User: The target is a bacterial SCP2 domain-containing protein.

Target sequence: MFTRRYQRVIREGVLMQFFANTDELHEVMKELWARIGRDPDMSEKLLQSKLIVQFQYREPEGRVTVDCSDGKEMKVLTGKQSLKPVVEMSMKADVAHEFWLGKVNVPFAIVSGKIMARGPVAKALQLLPVIKPAFDIYPNVISQHKKVMA

Starting binder: SSEEERKRRRRRVMKALQILNAILKESNSKKELEEVKKELEQLKERIEELIEKAKDEKNGESRKYLERFLKTAEELLKEVEERLKKQ

Predicted structure:
């Protein structure tokens, strides 16, 4: 139940963690990337990159792999995968939340260590303008997710 | 391994320097230049720590890379400070 989960977080005196657990994190991110994949302008350019990008989260722990390698279909996988990513991005889940709200300067986040990046990071950074429309989608995703949990 | 961890640390330093250099060359914002300076100062301190830790290694290769990175960081700090004086 949403109320029990919410009450436990408040009682621990920590109000900064937006996602209560891995399942919630994965559900939100999976839905977000599904909507990105259905948007022709964003998905076309992401598929042209043919990148496999893996987001490795903590607090809560999570893993989201976005596979564009065949250039035809964006595949979104959660959890452990044998698939080898080309780009790895590691961060706290709250940093990912703030990013999708449009509040994170990714180059400075990488420099400061808030985001740990491996692989051809320049290629991934070139895709940031492409996914900017998703910043308008994400609030709707989290709002609809919170209604289901209520 | 310890060797793999040292290689990852060096790669992170190199990437941070590359990103800060790119921001410095393209920025016209005093606020952004001040943030570059702050990040360069922190990175310089980090590199100095890594050089100190590398003193215990038999192989001087890590230290040589880190000393080159330190020199680059110092050059970028000088450049950003000059740019800030003109603001």
């Amino acid at each position: 139940m949403f109320t029990r989960r919410y009450q436990r977080v408040i009682r621990e005196g920590v109000l900064m963690q937006f996602f209560a657990n891995t399942d919630e994190l994965h559900e939100v991110m999976k839905e977000l990337w599904a909507r990105i994949g259905r948007d022709p302008d964003m998905s076309e350019k992401l598929l042209q990159s043919k990148l496999i990008v893996q987001f490795q989260y903590r607090e809560p722990e999570g893993r989201v792999t976005v596979d564009c390698s065949d250039g035809k279909e964006m595949k979104v996988l959660t959890g452990k995968q044998s698939l080898k990513p080309v780009v790895e991005m590691s961060m706290k889940a709250d940093v990912a939340h703030e990013f999708w709200l449009g509040k994170v300067n990714v180059p400075f986040a990488i420099v400061s260590g808030k985001i740990m990046a491996r692989g051809p990071v320049a290629k991934a950074l070139q895709l940031l303008p492409v996914i900017k429309p998703a910043f308008d989608i994400y609030p709707n995703v989290i709002s609809q997710h919170k209604k289901v949990m209520a | 391994s310890s060797e793999e961890e040292r290689k990852r640390r060096r790669r992170r330093v190199m990437k941070a320097l590359q990103i800060l250099n790119a921001i410095l060359k393209e920025s016209n914002s005093k606020k952004e230049l001040e943030e570059v300076k702050k990040e360069l100062e922190q990175l310089k301190e980090r590199i100095e720590e890594l050089i100190e830790k590398a003193k215990d290694e038999k192989n001087g290769e890590s230290r040589k890379y880190l000393e080159r990175f330190l020199k680059t960081a110092e050059e970028l700090l000088k450049e950003v400070e000059e740019r800030l004086k003109k603001q």

All structures and binding outcomes here are computational predictions, and none comes from an assay.

The first step is I23L/E39Y. Binder Ile23, on helix 1, touches target Phe108, and binder Glu39, on helix 2, touches target Phe108 and Val111. What is the net effect on binding?

Model: A net loss in predicted binding, so the starting design remains the parent, the best design so far. The variant has no reliable placement on the target, leaving no contacts to explain the loss.

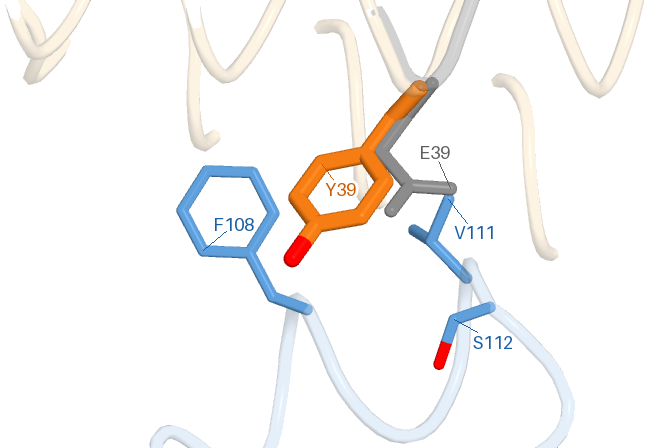
E39Y overlaid on the parent's pose near target Phe108, Val111 and Ser112, with the old side chain gray, the new one orange and target residues blue. Dashes in these pictures mark polar contacts in a single prediction; the text goes by what most predictions agree on, which may be fewer bonds.

User: Binder Lys15, on helix 1, grazes target Ala117, Arg118, Gly119 and Val121. Could K15I give a tighter hold?

Model: Yes, a tighter predicted hold, and this becomes the parent. Ile15 only brushes target Ile110, so added packing hardly explains it. Removing a positive charge near target Arg118 may be what helps.

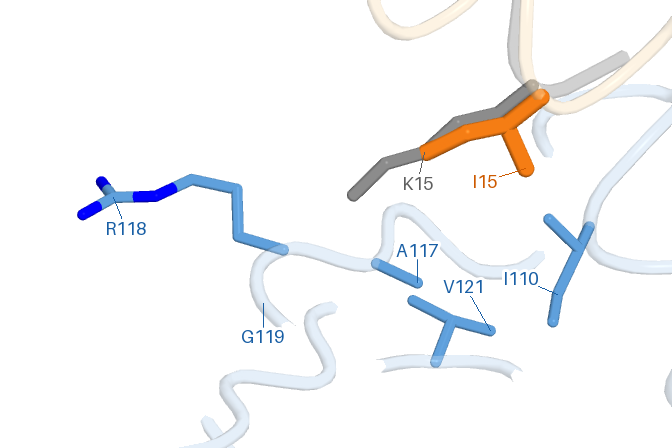
K15I among target Ile110, Ala117, Arg118, Gly119 and Val121.

User: On binder helix 1, Arg9 has no lasting target contact, while Ile19 rests against target Pro107, Ile110 and Val111. Is R9E/I19V harmful or helpful?

Model: Harmful, by prediction, so the parent stays. The shorter Val19 keeps target Pro107 and Val111 but loses Ile110, and binder Glu32 comes off target Phe108. Thinner packing could be responsible, though the charge reversal may also matter.

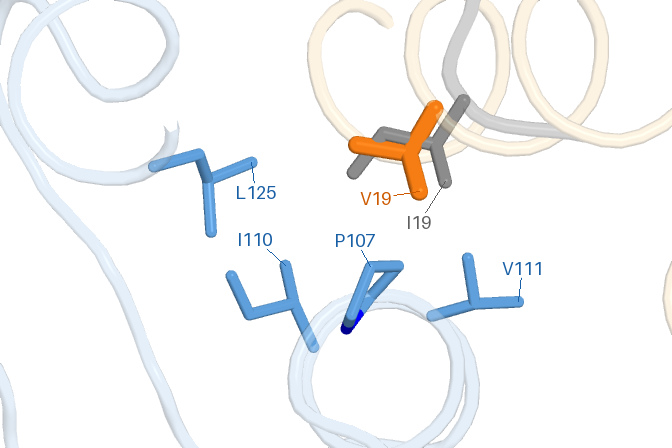
I19V beside target Pro107, Ile110, Val111 and Leu125.

User: Next is R12I/I19N/L20M/I23T, all on helix 1. Binder Arg12 touches target Met116, while Ile19, Leu20 and Ile23 together cover target Pro107, Phe108, Ile110 and Val111. What is the expected effect?

Model: It is expected to diminish binding greatly and is dropped. No credible bound arrangement emerges. Polar asparagine and threonine probably suit this greasy patch poorly, but no single substitution can be blamed.

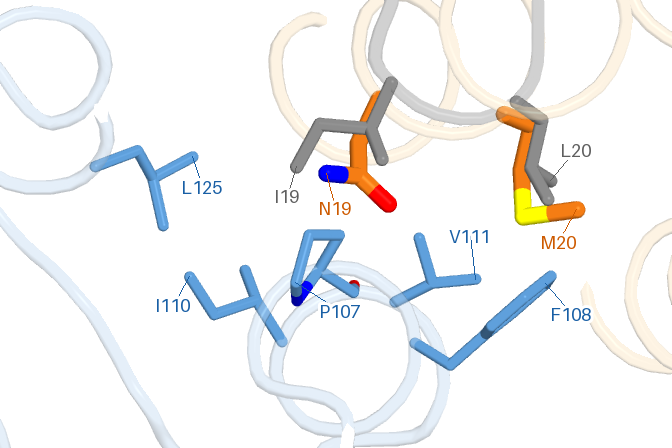
I19N and L20M on the parent's pose, with target Pro107, Phe108, Ile110, Val111 and Leu125.

User: Any binding benefit from R12P/I23T, where binder Arg12 meets target Met116 and binder Ile23 meets target Phe108?

Model: None. It is a predicted liability, and the parent stands. The binder's position becomes uncertain. Proline may disrupt helix 1, and threonine offers the target's ring less nonpolar surface.

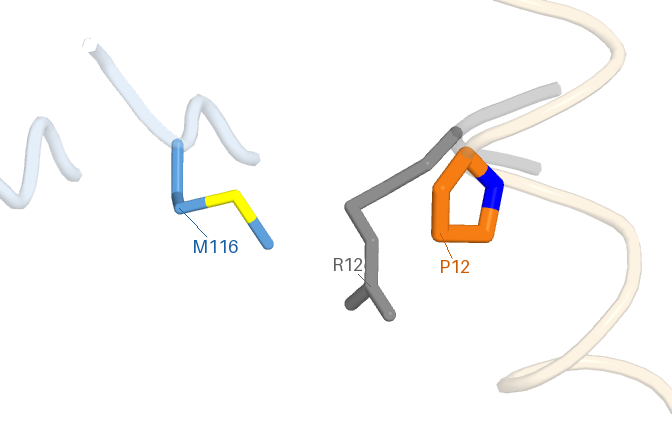
R12P on the parent's pose beside target Met116.

User: Binder Ile15 lightly touches target Ile110, and binder Ile23 lies against target Phe108. What is the net effect of I15F/I23N?

Model: A large net loss in predicted binding, so neither is kept. There is no dependable complex to inspect. A polar amide against the target's ring could be costly, as could the extra bulk at binder position 15.

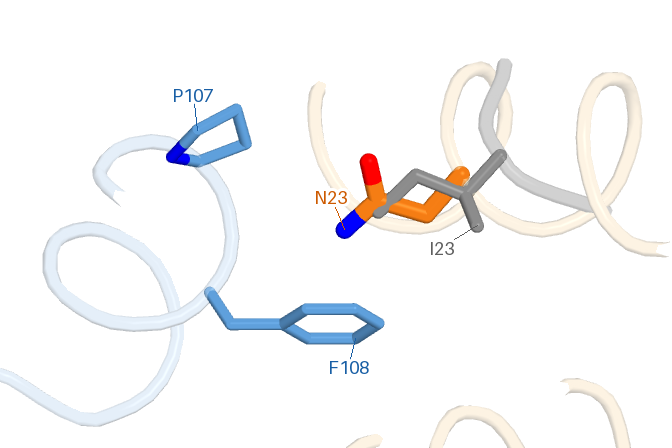
I23N on the parent's pose near target Pro107 and Phe108.

User: Could K7E/R12F/E34K/E35R tighten the hold? Binder Lys7 and Glu34 make no regular target contact, Arg12 touches target Met116, and binder Glu35, on helix 2, touches target Phe108.

Model: Yes, the modelled hold is tighter, and all four enter the parent. Phe12 keeps target Met116 and adds Val111 and Gly113. Binder Arg35 still meets target Phe108, while binder Glu7 and Lys34 stay clear of the interface. The ring's broader coverage is a plausible cause, although this step does not isolate it.

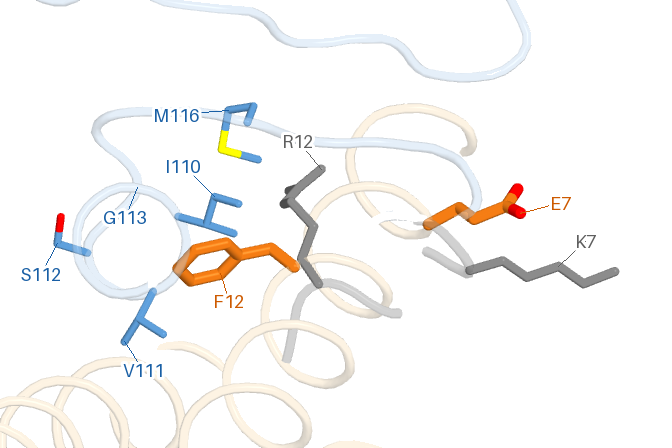
R12F and K7E, with target Ile110, Val111, Ser112, Gly113 and Met116.

User: Binder Phe12 now spans target Val111, Gly113 and Met116. Is F12I alone harmful or helpful?

Model: Very harmful, the prediction suggests, so Phe12 stays. The variant cannot be placed with confidence. Isoleucine is also hydrophobic, which implies that the ring's reach or flat shape matters here.

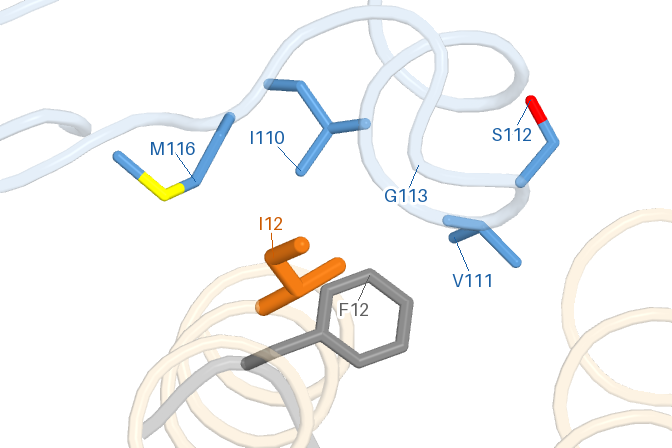
F12I near target Val111, Gly113 and Met116.

User: Binder Ala16, on helix 1, sits against target Val111. What is the expected effect of A16L?

Model: It is expected to diminish binding sharply and is discarded. No trustworthy pose results. Alanine probably fits where the two helices approach closely, with too little room for leucine.

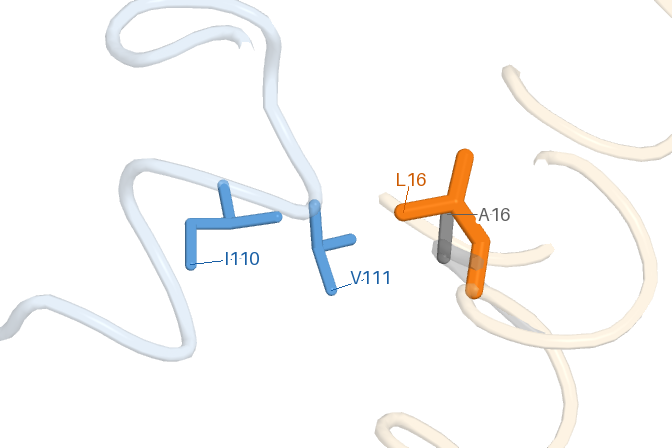
A16L facing target Ile110 and Val111.

User: Any benefit from A16M/I23Q/R35I? Binder Ala16 contacts target Val111, and binder Ile23 and Arg35 both contact target Phe108.

Model: None. It is a severe predicted liability, and the parent is unchanged. The docking is unresolved. Methionine may crowd the interface as leucine seemed to, but two partners of target Phe108 change as well.

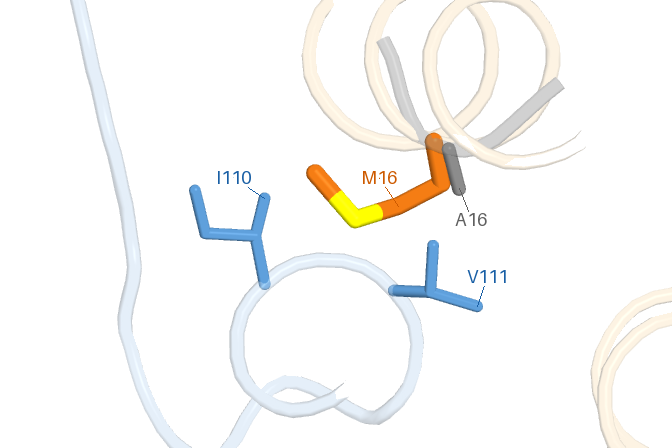
A16M on the parent's pose opposite target Ile110 and Val111.

User: What is the net effect of I23K alone, replacing the binder isoleucine that lies on target Phe108?

Model: A large net loss in computed binding, so Ile23 is retained. No convincing complex forms in the model. This single substitution shows that the position matters in its own right, likely because a charged side chain is costly to bury against a nonpolar surface.

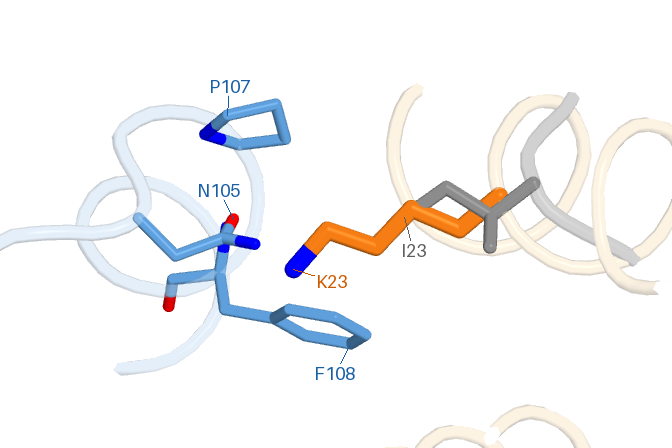
I23K on the parent's pose near target Asn105, Pro107 and Phe108.

User: Binder Leu20 touches target Val111 in this parent. Could L20I give a tighter hold?

Model: No, a far looser predicted hold, and Leu20 stays. The variant finds no well-defined position. The two side chains are isomers, so shape is the likely issue: branching next to the backbone may fit poorly against the target or within the binder.

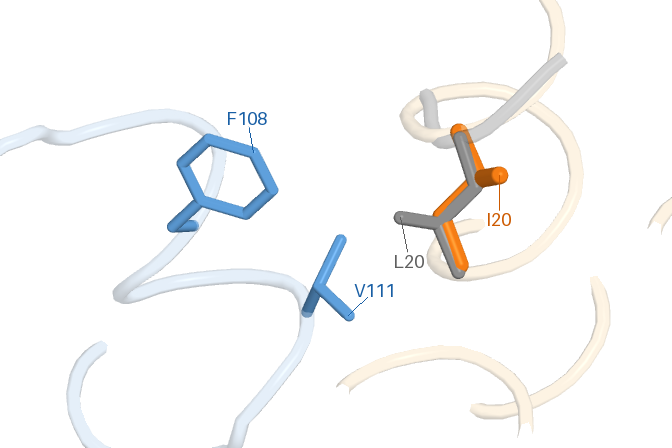
L20I on the parent's pose beside target Phe108 and Val111.

User: Binder Val36, on helix 2, contacts target Phe108. Is V36F harmful or helpful?

Model: Strongly harmful, by prediction, and it is not kept. Without a reliable pose the reason is a guess, but the new ring may fill space that target Phe108 needs.

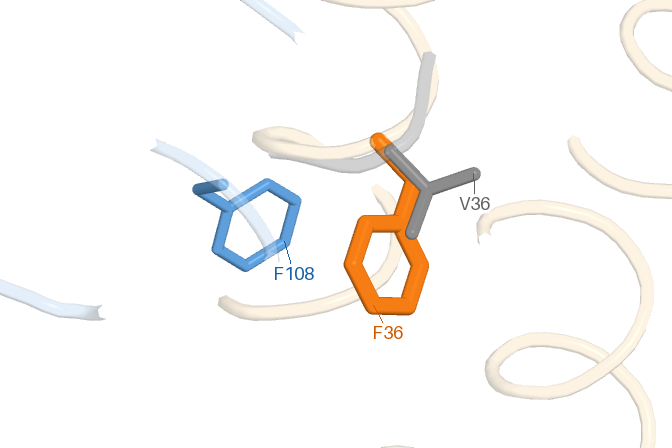
V36F on the parent's pose next to target Phe108.

User: Binder Met14, on helix 1, has no persistent target contact, and Ile19 touches target Pro107, Ile110 and Val111. What is the expected effect of M14R/I19V?

Model: It is expected to enhance binding, and both join the parent. Arg14 stays off the interface, and Val19 keeps target Pro107 and Val111 but loses Ile110. Binder Ile23 gains target Pro107, while binder Ala16 eases away from target Val111.

These shifts do not clearly explain the gain. I19V fared worse alongside R9E in an earlier parent, so the accompanying substitution or the background seems to matter.

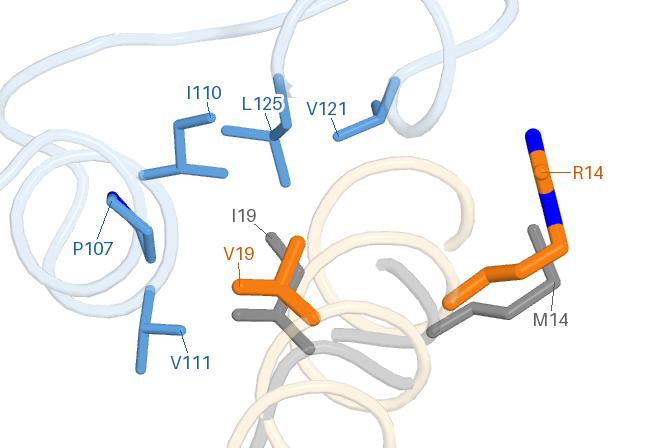
I19V and M14R, with target Pro107, Ile110, Val111, Val121 and Leu125.

User: Any binding benefit from Q18E/E32T? Binder Gln18, on helix 1, makes no consistent contact, and Glu32, on helix 2, leans on target Phe108.

Model: Yes, a predicted benefit, making this the parent. Glu18 has no consistent contact either, Thr32 only skims target Phe108, and binder Val19 gains target Leu125. The binder may settle a little differently, but neither substitution can be credited alone.

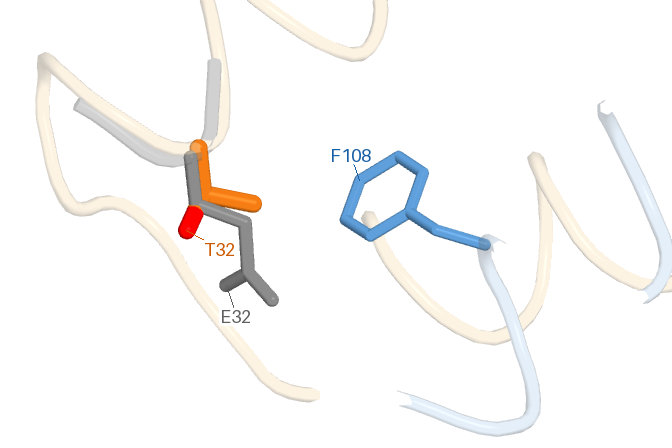
E32T beside target Phe108.

User: Binder Phe12 covers target Val111, Gly113 and Met116, and binder Glu39 meets target Phe108 and Val111. What is the net effect of F12V/E39N?

Model: A net loss in predicted binding, so the parent holds. Asn39 keeps both partners, whereas Val12 merely grazes target Met116. Losing the ring is the likelier cause, in line with F12I.

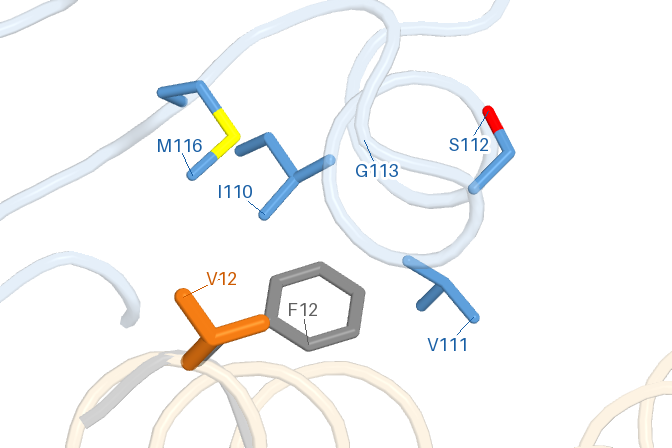
F12V near target Val111, Gly113 and Met116.

User: Could I23L/E39Y tighten the hold of the current parent? Binder Ile23 now touches target Pro107 and Phe108, and binder Glu39 touches target Phe108 and Val111.

Model: No, the modelled hold is looser, and the pair is dropped again. Leu23 keeps the same partners, Tyr39 adds target Ser112, and binder Ala16 regains target Val111, but binder Phe12 loses target Gly113. The pair may shift the binder enough to disturb that ring, despite the added contacts.

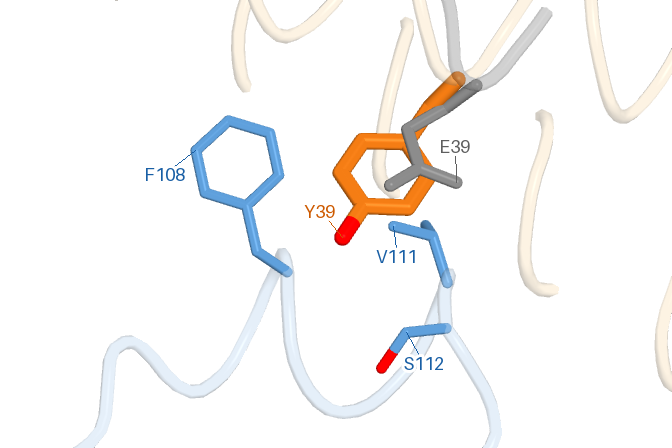
E39Y with target Phe108, Val111 and Ser112.

User: Is R11I/A22I/E39Y harmful or helpful? On helix 1, binder Arg11 lies against the similarly charged target Arg118, and binder Ala22 has no stable contact. Binder Glu39 still meets target Phe108 and Val111.

Model: Helpful, by prediction, and all three are carried forward. Ile11 touches target Arg118 without the opposing positive charges being pressed together. Binder Ile22 reaches target Ala122, binder Tyr39 adds target Ser112, and binder Val19 gains target Val121.

Less repulsion and wider nonpolar coverage probably contribute. Tyr39 appears tolerable here, which casts suspicion on I23L in the earlier pair without showing that tyrosine itself helps.

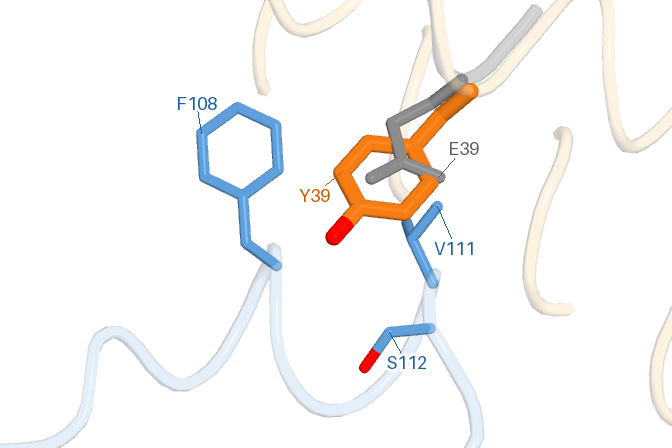
E39Y alongside target Phe108, Val111 and Ser112.

User: What is the expected effect of F12L/A16S/R35Y? Binder Phe12 covers target Val111, Gly113 and Met116, binder Ala16 just brushes target Val111, and binder Arg35 contacts target Phe108.

Model: It is expected to diminish binding greatly, so the parent stays. Leu12 has no lasting target contact, while Ser16 and Tyr35 keep the contacts of the residues they replace. Binder Ile11, Val19 and Val36 also lose target Arg118, Leu125 and Phe108, respectively. Removing Phe12 may loosen the wider interface, though the other substitutions could contribute.

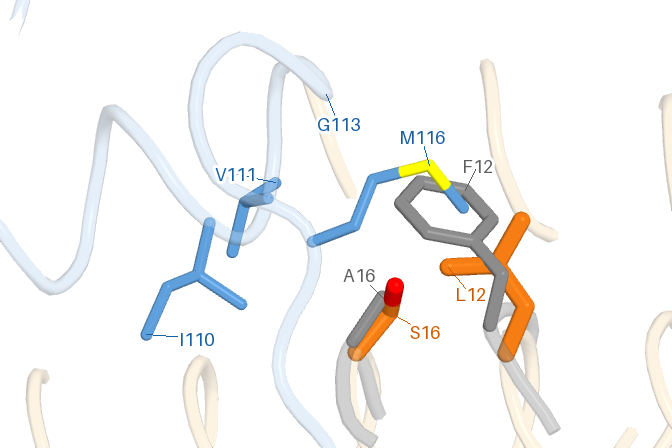
F12L and A16S near target Ile110, Val111, Gly113 and Met116.

User: Which design is best overall?

Model: The parent produced by R11I/A22I/E39Y. It has a confidently modelled interface and is predicted to bind far better than the start. In total it carries K7E/R11I/R12F/M14R/K15I/Q18E/I19V/A22I/E32T/E34K/E35R/E39Y.

Final binder: SSEEERERRRIFVRIALEVLNIILKESNSKKTLKRVKKYLEQLKERIEELIEKAKDEKNGESRKYLERFLKTAEELLKEVEERLKKQ

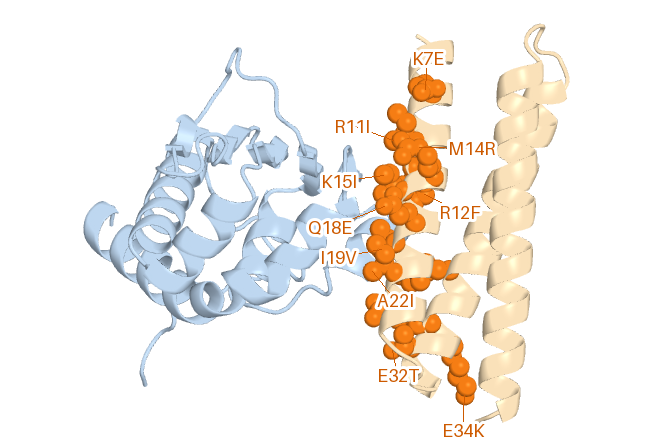
The whole final complex, with the target pale blue, the binder pale orange and side chains that differ from the start as orange spheres.

User: What does this target want from a binder?

Model: The predictions favor a closely fitted, mostly nonpolar face on binder helix 1. Phenylalanine at position 12 spreads over target Val111, Gly113 and Met116. Small alanine at binder position 16 and leucine at 20 suit the region around target Val111, and isoleucine at 23 covers target Pro107 and Phe108. Valine suffices at binder position 19, reaching target Pro107, Ile110, Val111, Val121 and Leu125 in the final model.

Isoleucines extend that face in the same model, with binder position 11 on target Arg118, 15 on target Ala117 and Val121, and 22 on target Ala122. Binder Glu18 also meets target Val121. From helix 2, binder Arg35, Val36 and Tyr39 gather around target Phe108, with compact valine favored at 36.

The clearest warnings come from single substitutions in the binder: avoid trading the ring at 12 for isoleucine, adding bulk at 16 or 36, moving the branch point at 20, or putting lysine at 23. Combined substitutions also argue, less directly, against other aliphatic residues or proline at 12, polar residues at 19 or 23, and even leucine at 23. Near target Arg118, the predictions favor nonpolar side chains over positive ones.